User: What is the target, and how does the starting design sit on it?

Advisor: The target is a tetrapod deoxyguanosine kinase: MAAGRVFLRRIRAPFCYMAQSPLEGAPSSRGLHAGCGPRRLSIEGNIAVGKSSFVKLLTKTYPEWHIATEPVATWQNIQALGTQKDSATQSIGNLLDMMYREPTRWSYTFQTVSFMSRLKIQLEPFPENLLQAKKPVQIFERSVYSDRYIFAKNLFENGSLSDIEWHIYQDWHSFLLQEFASRLKLHGFIYLQATPQVCLKRLYLRAREEEKGIELAYLEQLHGQHEAWFIHKTTKPHFEALQNIPVLVLDVNDDFSEEVTKQEELMRKVKTFVKNL

The starting design is a 72-residue helical minibinder: MTKEQPKEDLVIMFIMISEFTDEEKEVLLKYQEIVAEEADDEELKEFYFKLINEFKAGNKELIQEIIDEANQ

The two are predicted to dock like this:
Amino acid sequence: MAAGRVFLRRIRAPFCYMAQSPLEGAPSSRGLHAGCGPRRLSIEGNIAVGKSSFVKLLTKTYPEWHIATEPVATWQNIQALGTQKDSATQSIGNLLDMMYREPTRWSYTFQTVSFMSRLKIQLEPFPENLLQAKKPVQIFERSVYSDRYIFAKNLFENGSLSDIEWHIYQDWHSFLLQEFASRLKLHGFIYLQATPQVCLKRLYLRAREEEKGIELAYLEQLHGQHEAWFIHKTTKPHFEALQNIPVLVLDVNDDFSEEVTKQEELMRKVKTFVKNL
Amino acid sequence: MTKEQPKEDLVIMFIMISEFTDEEKEVLLKYQEIVAEEADDEELKEFYFKLINEFKAGNKELIQEIIDEANQ
């Protein structure tokens, strides 16, 4: 059986059995959010959809909101063991570049690292000064859920992940999200929607070296994954935590970075969306 | 795929695990032990437990060995 570990885990569901009572909470610092914790949102969208420009606009417009950006720098330089840089120690480098150059070799490793680095960010305690805000808001750049149900799923479907890699990835992802469920709550998604053609044009304009080989077909695949999840609702994530999370869809096909009227419209929609969470 | 490919991937995973708090590491290592116990490949299983034990002991020697091999 190619998925023997997956089969055994389904039988033993150790996260669900080993979970403490939902009523056993962390100490009093966790209790500060009883009935009034921060609203947590994720900004989602295709590669080069304009997420960085949108995040800059949010930061300028709502400086009281905490925005946790994607840890791309970590993916471009994996330097974990603390050895001094010697000529003999160039072992771990630009994982993002490695994934795009050799996707069948590096997609599992990249998806695992990207998921774990994002998980670490989402598990960090909410900043204390922001807990005292009247309506604290935290925004993540993509989510541990889109890591699996958009990007990793697409890599499996396009052949970059083997069956075994996909099963192990899903097992790992499910285990950790169940173990940390109470700390990973999301209240809303903001989906930045644009056509793959617009994303491709924007991709070439930003000119990341690692992404120069990305073709329209890959952007079309990722677009289809986003549309299936946020628009058509045909993606069926297995997490109860994702049920009934509202989605704000923002059309960003037209460039908004220098259009004040468009910027104001987008920010107004976001504020109304967050207010109603 | 060579034998070093799964080992290199595991090393990178443990590098990422090292970024978490001690409480979170216990959760992450619990899963790694479960996976290692259920591995069908005896060579991979032995290596996996060796890596887990070295990581728990704070010993980076095995991890560095694998990085060095991957660079050959």

Its first helix lies along the target's Arg105, Thr109 and Met116, and its second crosses Trp172, Phe175 and Phe180. All structures and binding effects here come from computation, not measurement. Each trial alters the template, the best design so far.

User: What would you expect from I15K with A39I?

Advisor: Expect stronger binding, probably. Binder position 15 trades the target's Ala80, Leu81 and Ile92 for Gln79, while Ile39 reaches target Phe7, which alanine never held steadily. The pose shifts, and that added hydrophobic contact may help, though neither change is isolated. Both enter the template.

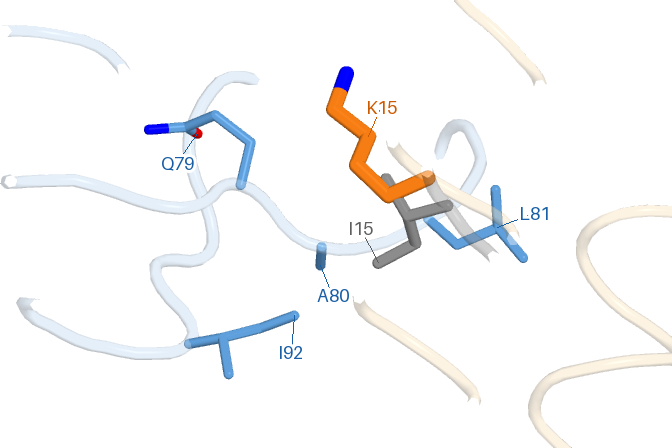
I15K near target Gln79, Ala80, Leu81 and Ile92, with the old side chain gray, the new one orange and target residues blue. These views use one predicted model apiece and draw its polar contacts as dashes; the text counts only contacts that most of the models share.

User: Is M16L with Q32L enhancing, neutral or detrimental?

Advisor: Detrimental, by prediction. Leu16 keeps the target's Val113 and Met116 but loses Ser117, perhaps lacking methionine's reach. Leu32 meets target Trp172 but gives up a hydrogen bond to Ala2's backbone. Neither stays.

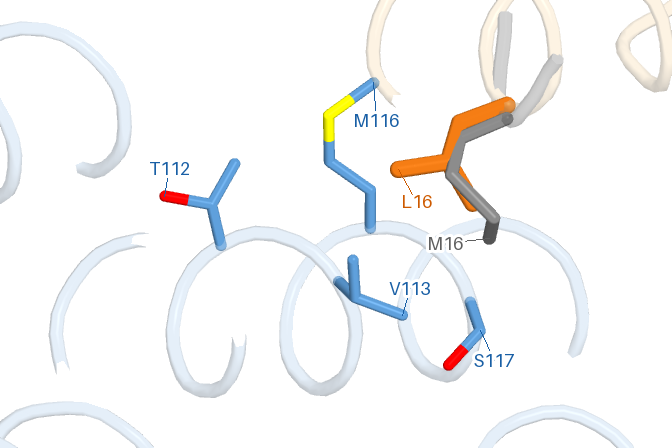
M16L beside target Val113, Met116 and Ser117.

User: Where does the D9N, I34K and Y48Q variant land relative to the template?

Advisor: Below it in predicted binding. Uncharged Asn9 still hydrogen-bonds to target Thr109 but forfeits the salt bridge to Arg105, although binder Glu8 forms one. Lys34 loses target Tyr17, and Gln48 loses target Phe7. Any of these losses could contribute.

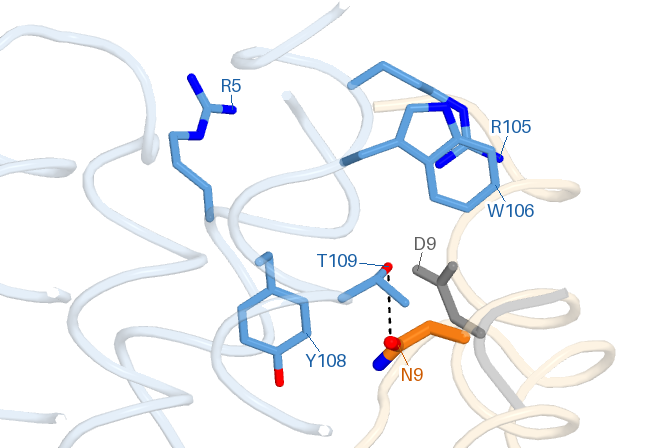
D9N beside target Arg105, Tyr108 and Thr109.

User: Would M13Y with E61L be a step backward?

Advisor: No, the prediction is more like standing still. Tyr13 exchanges the target's Met1 for Ala3, Gly4, Thr109 and Thr112, hydrogen-bonding to Thr109, yet these contacts bring no clear benefit. Binder position 61 only grazes the target either way. The template holds.

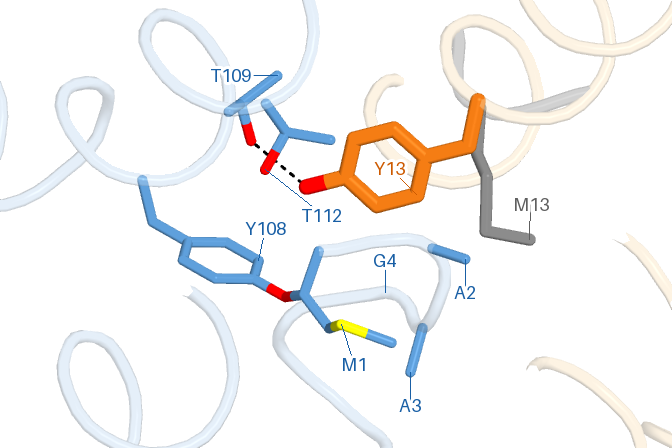
M13Y among target Met1, Ala3, Gly4, Thr109 and Thr112.

User: What should I expect from S18M, E19A and L28K?

Advisor: Expect much weaker binding, with no reliable placement to inspect. In the template, Ser18 brushes target Leu81, Glu19 rests against Lys120, and Leu28 touches Trp172 and Leu176. Burying lysine's charge in that last, hydrophobic patch is a plausible cost.

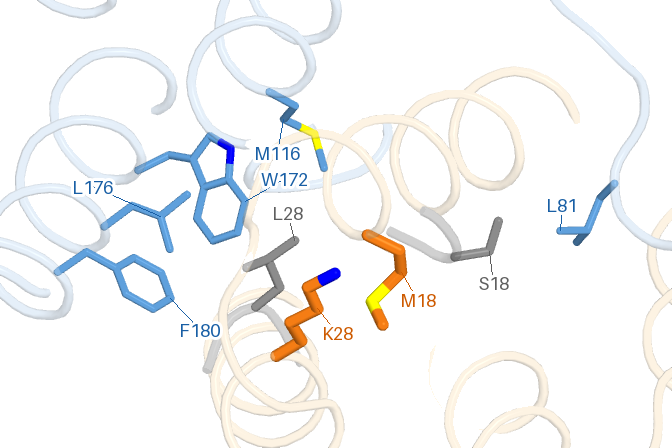
L28K and S18M laid onto the template's pose, near target Leu81, Trp172 and Leu176.

User: How would you classify M16V with E38D?

Advisor: Strongly detrimental, as modelled. The shorter Val16 misses target Ser117. Asp38 loses glutamate's contact with target Phe15 and the backbone hydrogen bond to Arg12. The pose shifts and binder Asp40's backbone bond to Arg10 also goes, suggesting a loosened hold on the target's N-terminal stretch.

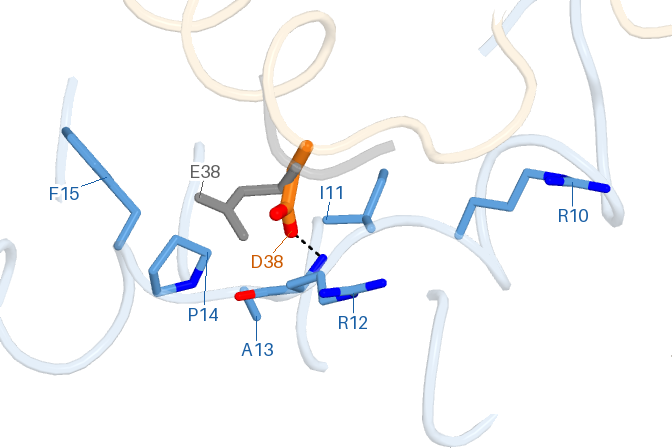
E38D alongside target Arg10, Arg12 and Phe15.

User: Where do M16N and Q64M land?

Advisor: Below the template, in the predictions. Of its target partners, position 16 keeps only Met116; small, polar asparagine probably fills this largely hydrophobic site poorly. Met64 sits against target Leu81 more fully than glutamine does, apparently without compensating.

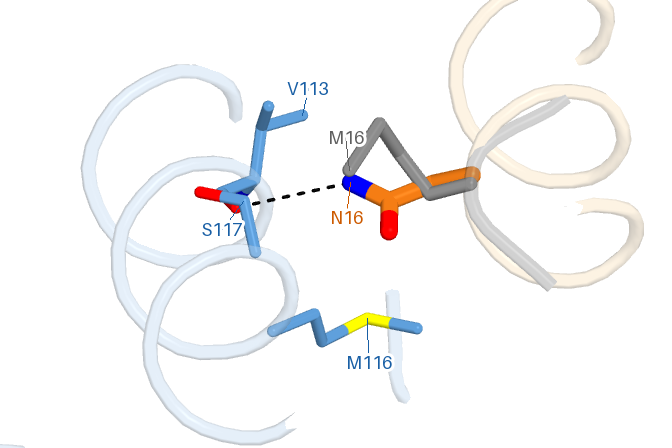
M16N facing target Val113, Met116 and Ser117.

User: Would D9N with E24T set the binder back?

Advisor: Yes, predicted binding worsens sharply, and the binder cannot be placed with confidence. The template's Asp9 pairs with target Arg105, while its Glu24 pairs with Arg183 and touches Leu123 and Phe180. Neutralizing both acids may remove an anchor from each helix.

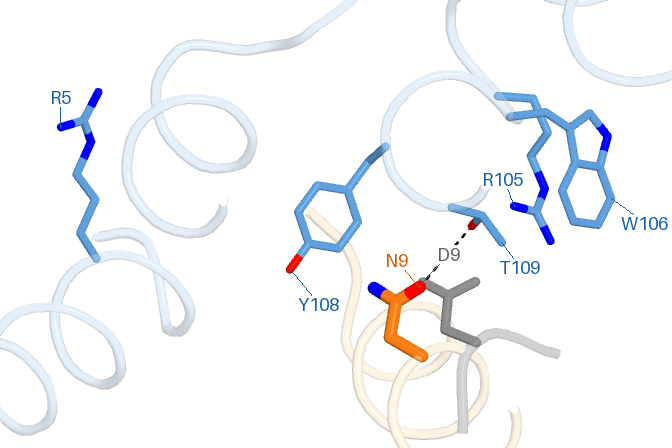
D9N with target Arg105, Trp106 and Thr109.

User: What would you expect from M16Y, I34L and E37D?

Advisor: Much weaker binding, likely. Tyr16 leaves the target's Met116 and Ser117 for Thr74 and Ile78, hydrogen-bonding to Thr74's backbone; perhaps its ring cannot fit where methionine does. Leu34 loses target Tyr17, and Asp37 drops a faint contact with Arg12.

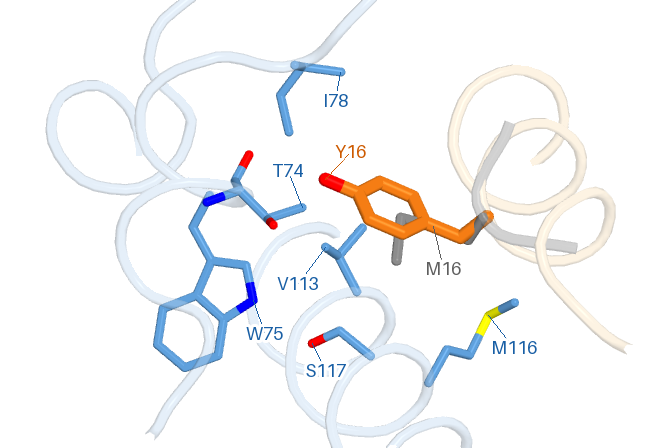
M16Y amid target Thr74, Ile78, Val113, Met116 and Ser117.

User: How do you classify P6F, L28N and Y31F together?

Advisor: Enhancing, by prediction. Phe6 touches target Phe7, where proline touches Val6. Asn28 keeps target Leu176 and hydrogen-bonds to Trp172, so a neutral polar group seems acceptable here. Phe31 loses tyrosine's hydrogen bond to target Asp171 but stays against Trp172 and Phe175. The pose shifts and credit cannot be divided; all three join the template.

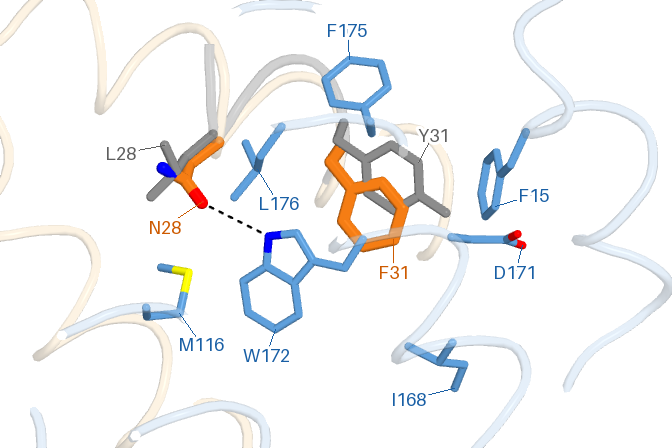
Y31F and L28N near target Asp171, Trp172, Phe175 and Leu176.

User: Where does the M13L, K15L and M16R variant fall?

Advisor: Far below the template in predicted binding, with its position uncertain. In the template, Met13 touches the target's Thr109, Thr112, Val113 and Trp172, and Lys15 lines Gln79 through Leu81. Arginine's charge probably suits Met16's site beside Val113 and Met116 badly, though either leucine could contribute.

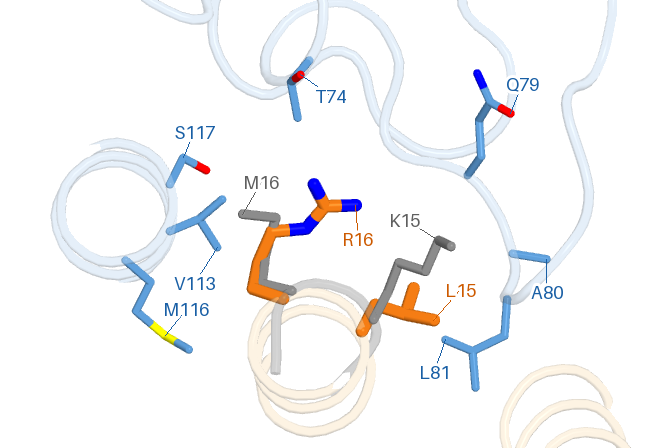
M16R and K15L near target Gln79, Leu81, Val113 and Met116.

User: Would F14P with I34V be a step backward?

Advisor: Yes, a large one in the model, which yields no trustworthy pose. The template's Phe14 touches target Leu81, and its Ile34 touches Phe15 and Phe175. Proline lacks the backbone NH a helix needs and may distort the first helix, while valine offers less hydrophobic surface.

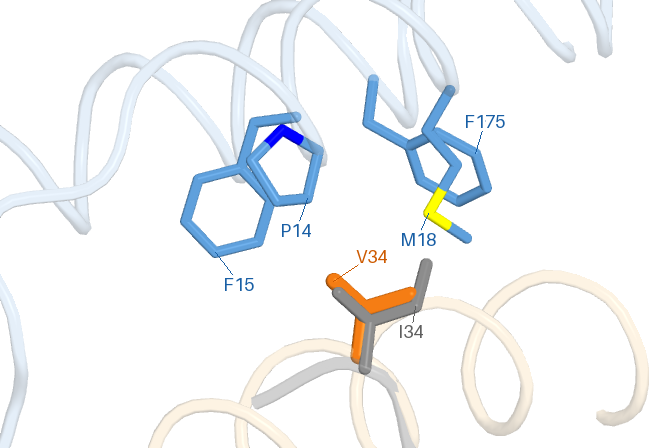
I34V near target Pro14, Phe15 and Phe175.

User: What do you expect from V11K with F31Y?

Advisor: Expect roughly unchanged binding. Lys11 preserves the hydrogen bond to target Leu81, which involves only backbone atoms. Tyr31 adds hydrogen bonds to target Asp171 and Trp172's backbone, but binder Asn28 loses its bond to Trp172, possibly offsetting them. Neither change is kept.

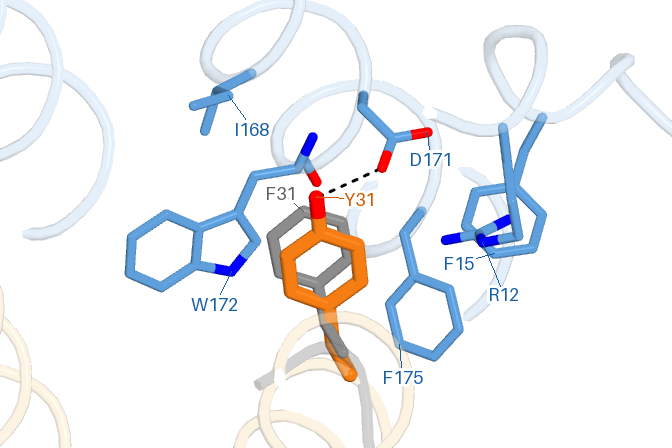
F31Y beside target Asp171, Trp172 and Phe175.

User: How would you classify M13N with F14M?

Advisor: Enhancing, as computed. Asn13 leaves the target's Thr109, Thr112 and Val113, retaining Trp172, and Met14 touches Leu81 as phenylalanine does. These contacts don't explain the gain, though new backbone hydrogen bonds from binder Met1 and Lys3 to target Val6 and Gly4 may contribute. Both changes carry forward.

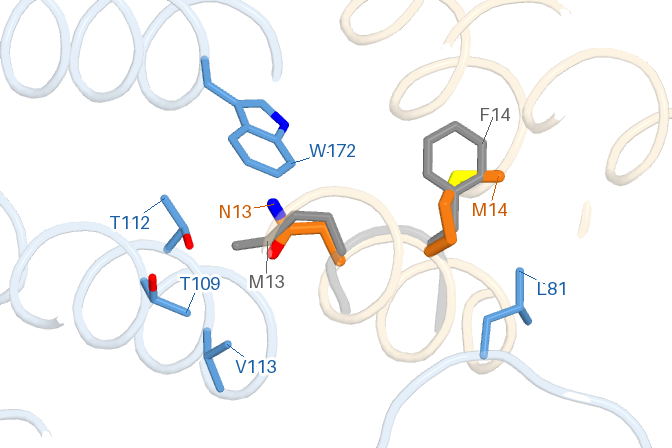
M13N and F14M near target Leu81, Thr109, Val113 and Trp172.

User: Which design is best overall?

Advisor: The one carrying P6F, M13N, F14M, I15K, L28N, Y31F and A39I: MTKEQFKEDLVINMKMISEFTDEEKEVNLKFQEIVAEEIDDEELKEFYFKLINEFKAGNKELIQEIIDEANQ

Its interface is confidently modelled, and it is predicted to bind far better than the start.

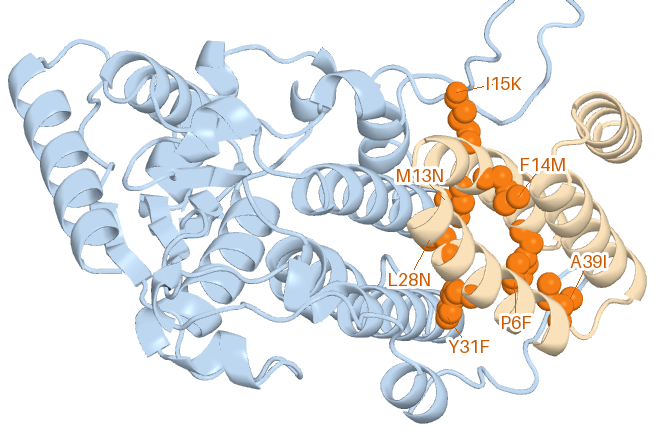
The final complex, with the target pale blue, the binder pale orange and side chains differing from the start as orange spheres.

User: What does this target want from a binder?

Advisor: Every trial combines changes, so these preferences are inferred. The predictions favor long, flexible Met16 against the target's Val113, Met116 and Ser117; every variant replacing it fares worse. They favor acids at binder positions 9 and 24 facing target Arg105 and Arg183, an aromatic ring at 31 against Trp172 and Phe175, and isoleucine at 34 near Tyr17 and Phe175.

Binder position 28 appears to accept leucine or asparagine, position 13 tolerates varied sizes, and Met14 and Lys15 sit well along the target's Leu81 loop. Backbone pairing with the target's N-terminal stretch also seems worth preserving. The predictions argue against positive charge at binder positions 16 or 28, proline in the middle of the first helix, and neutralizing the acids that face those arginines.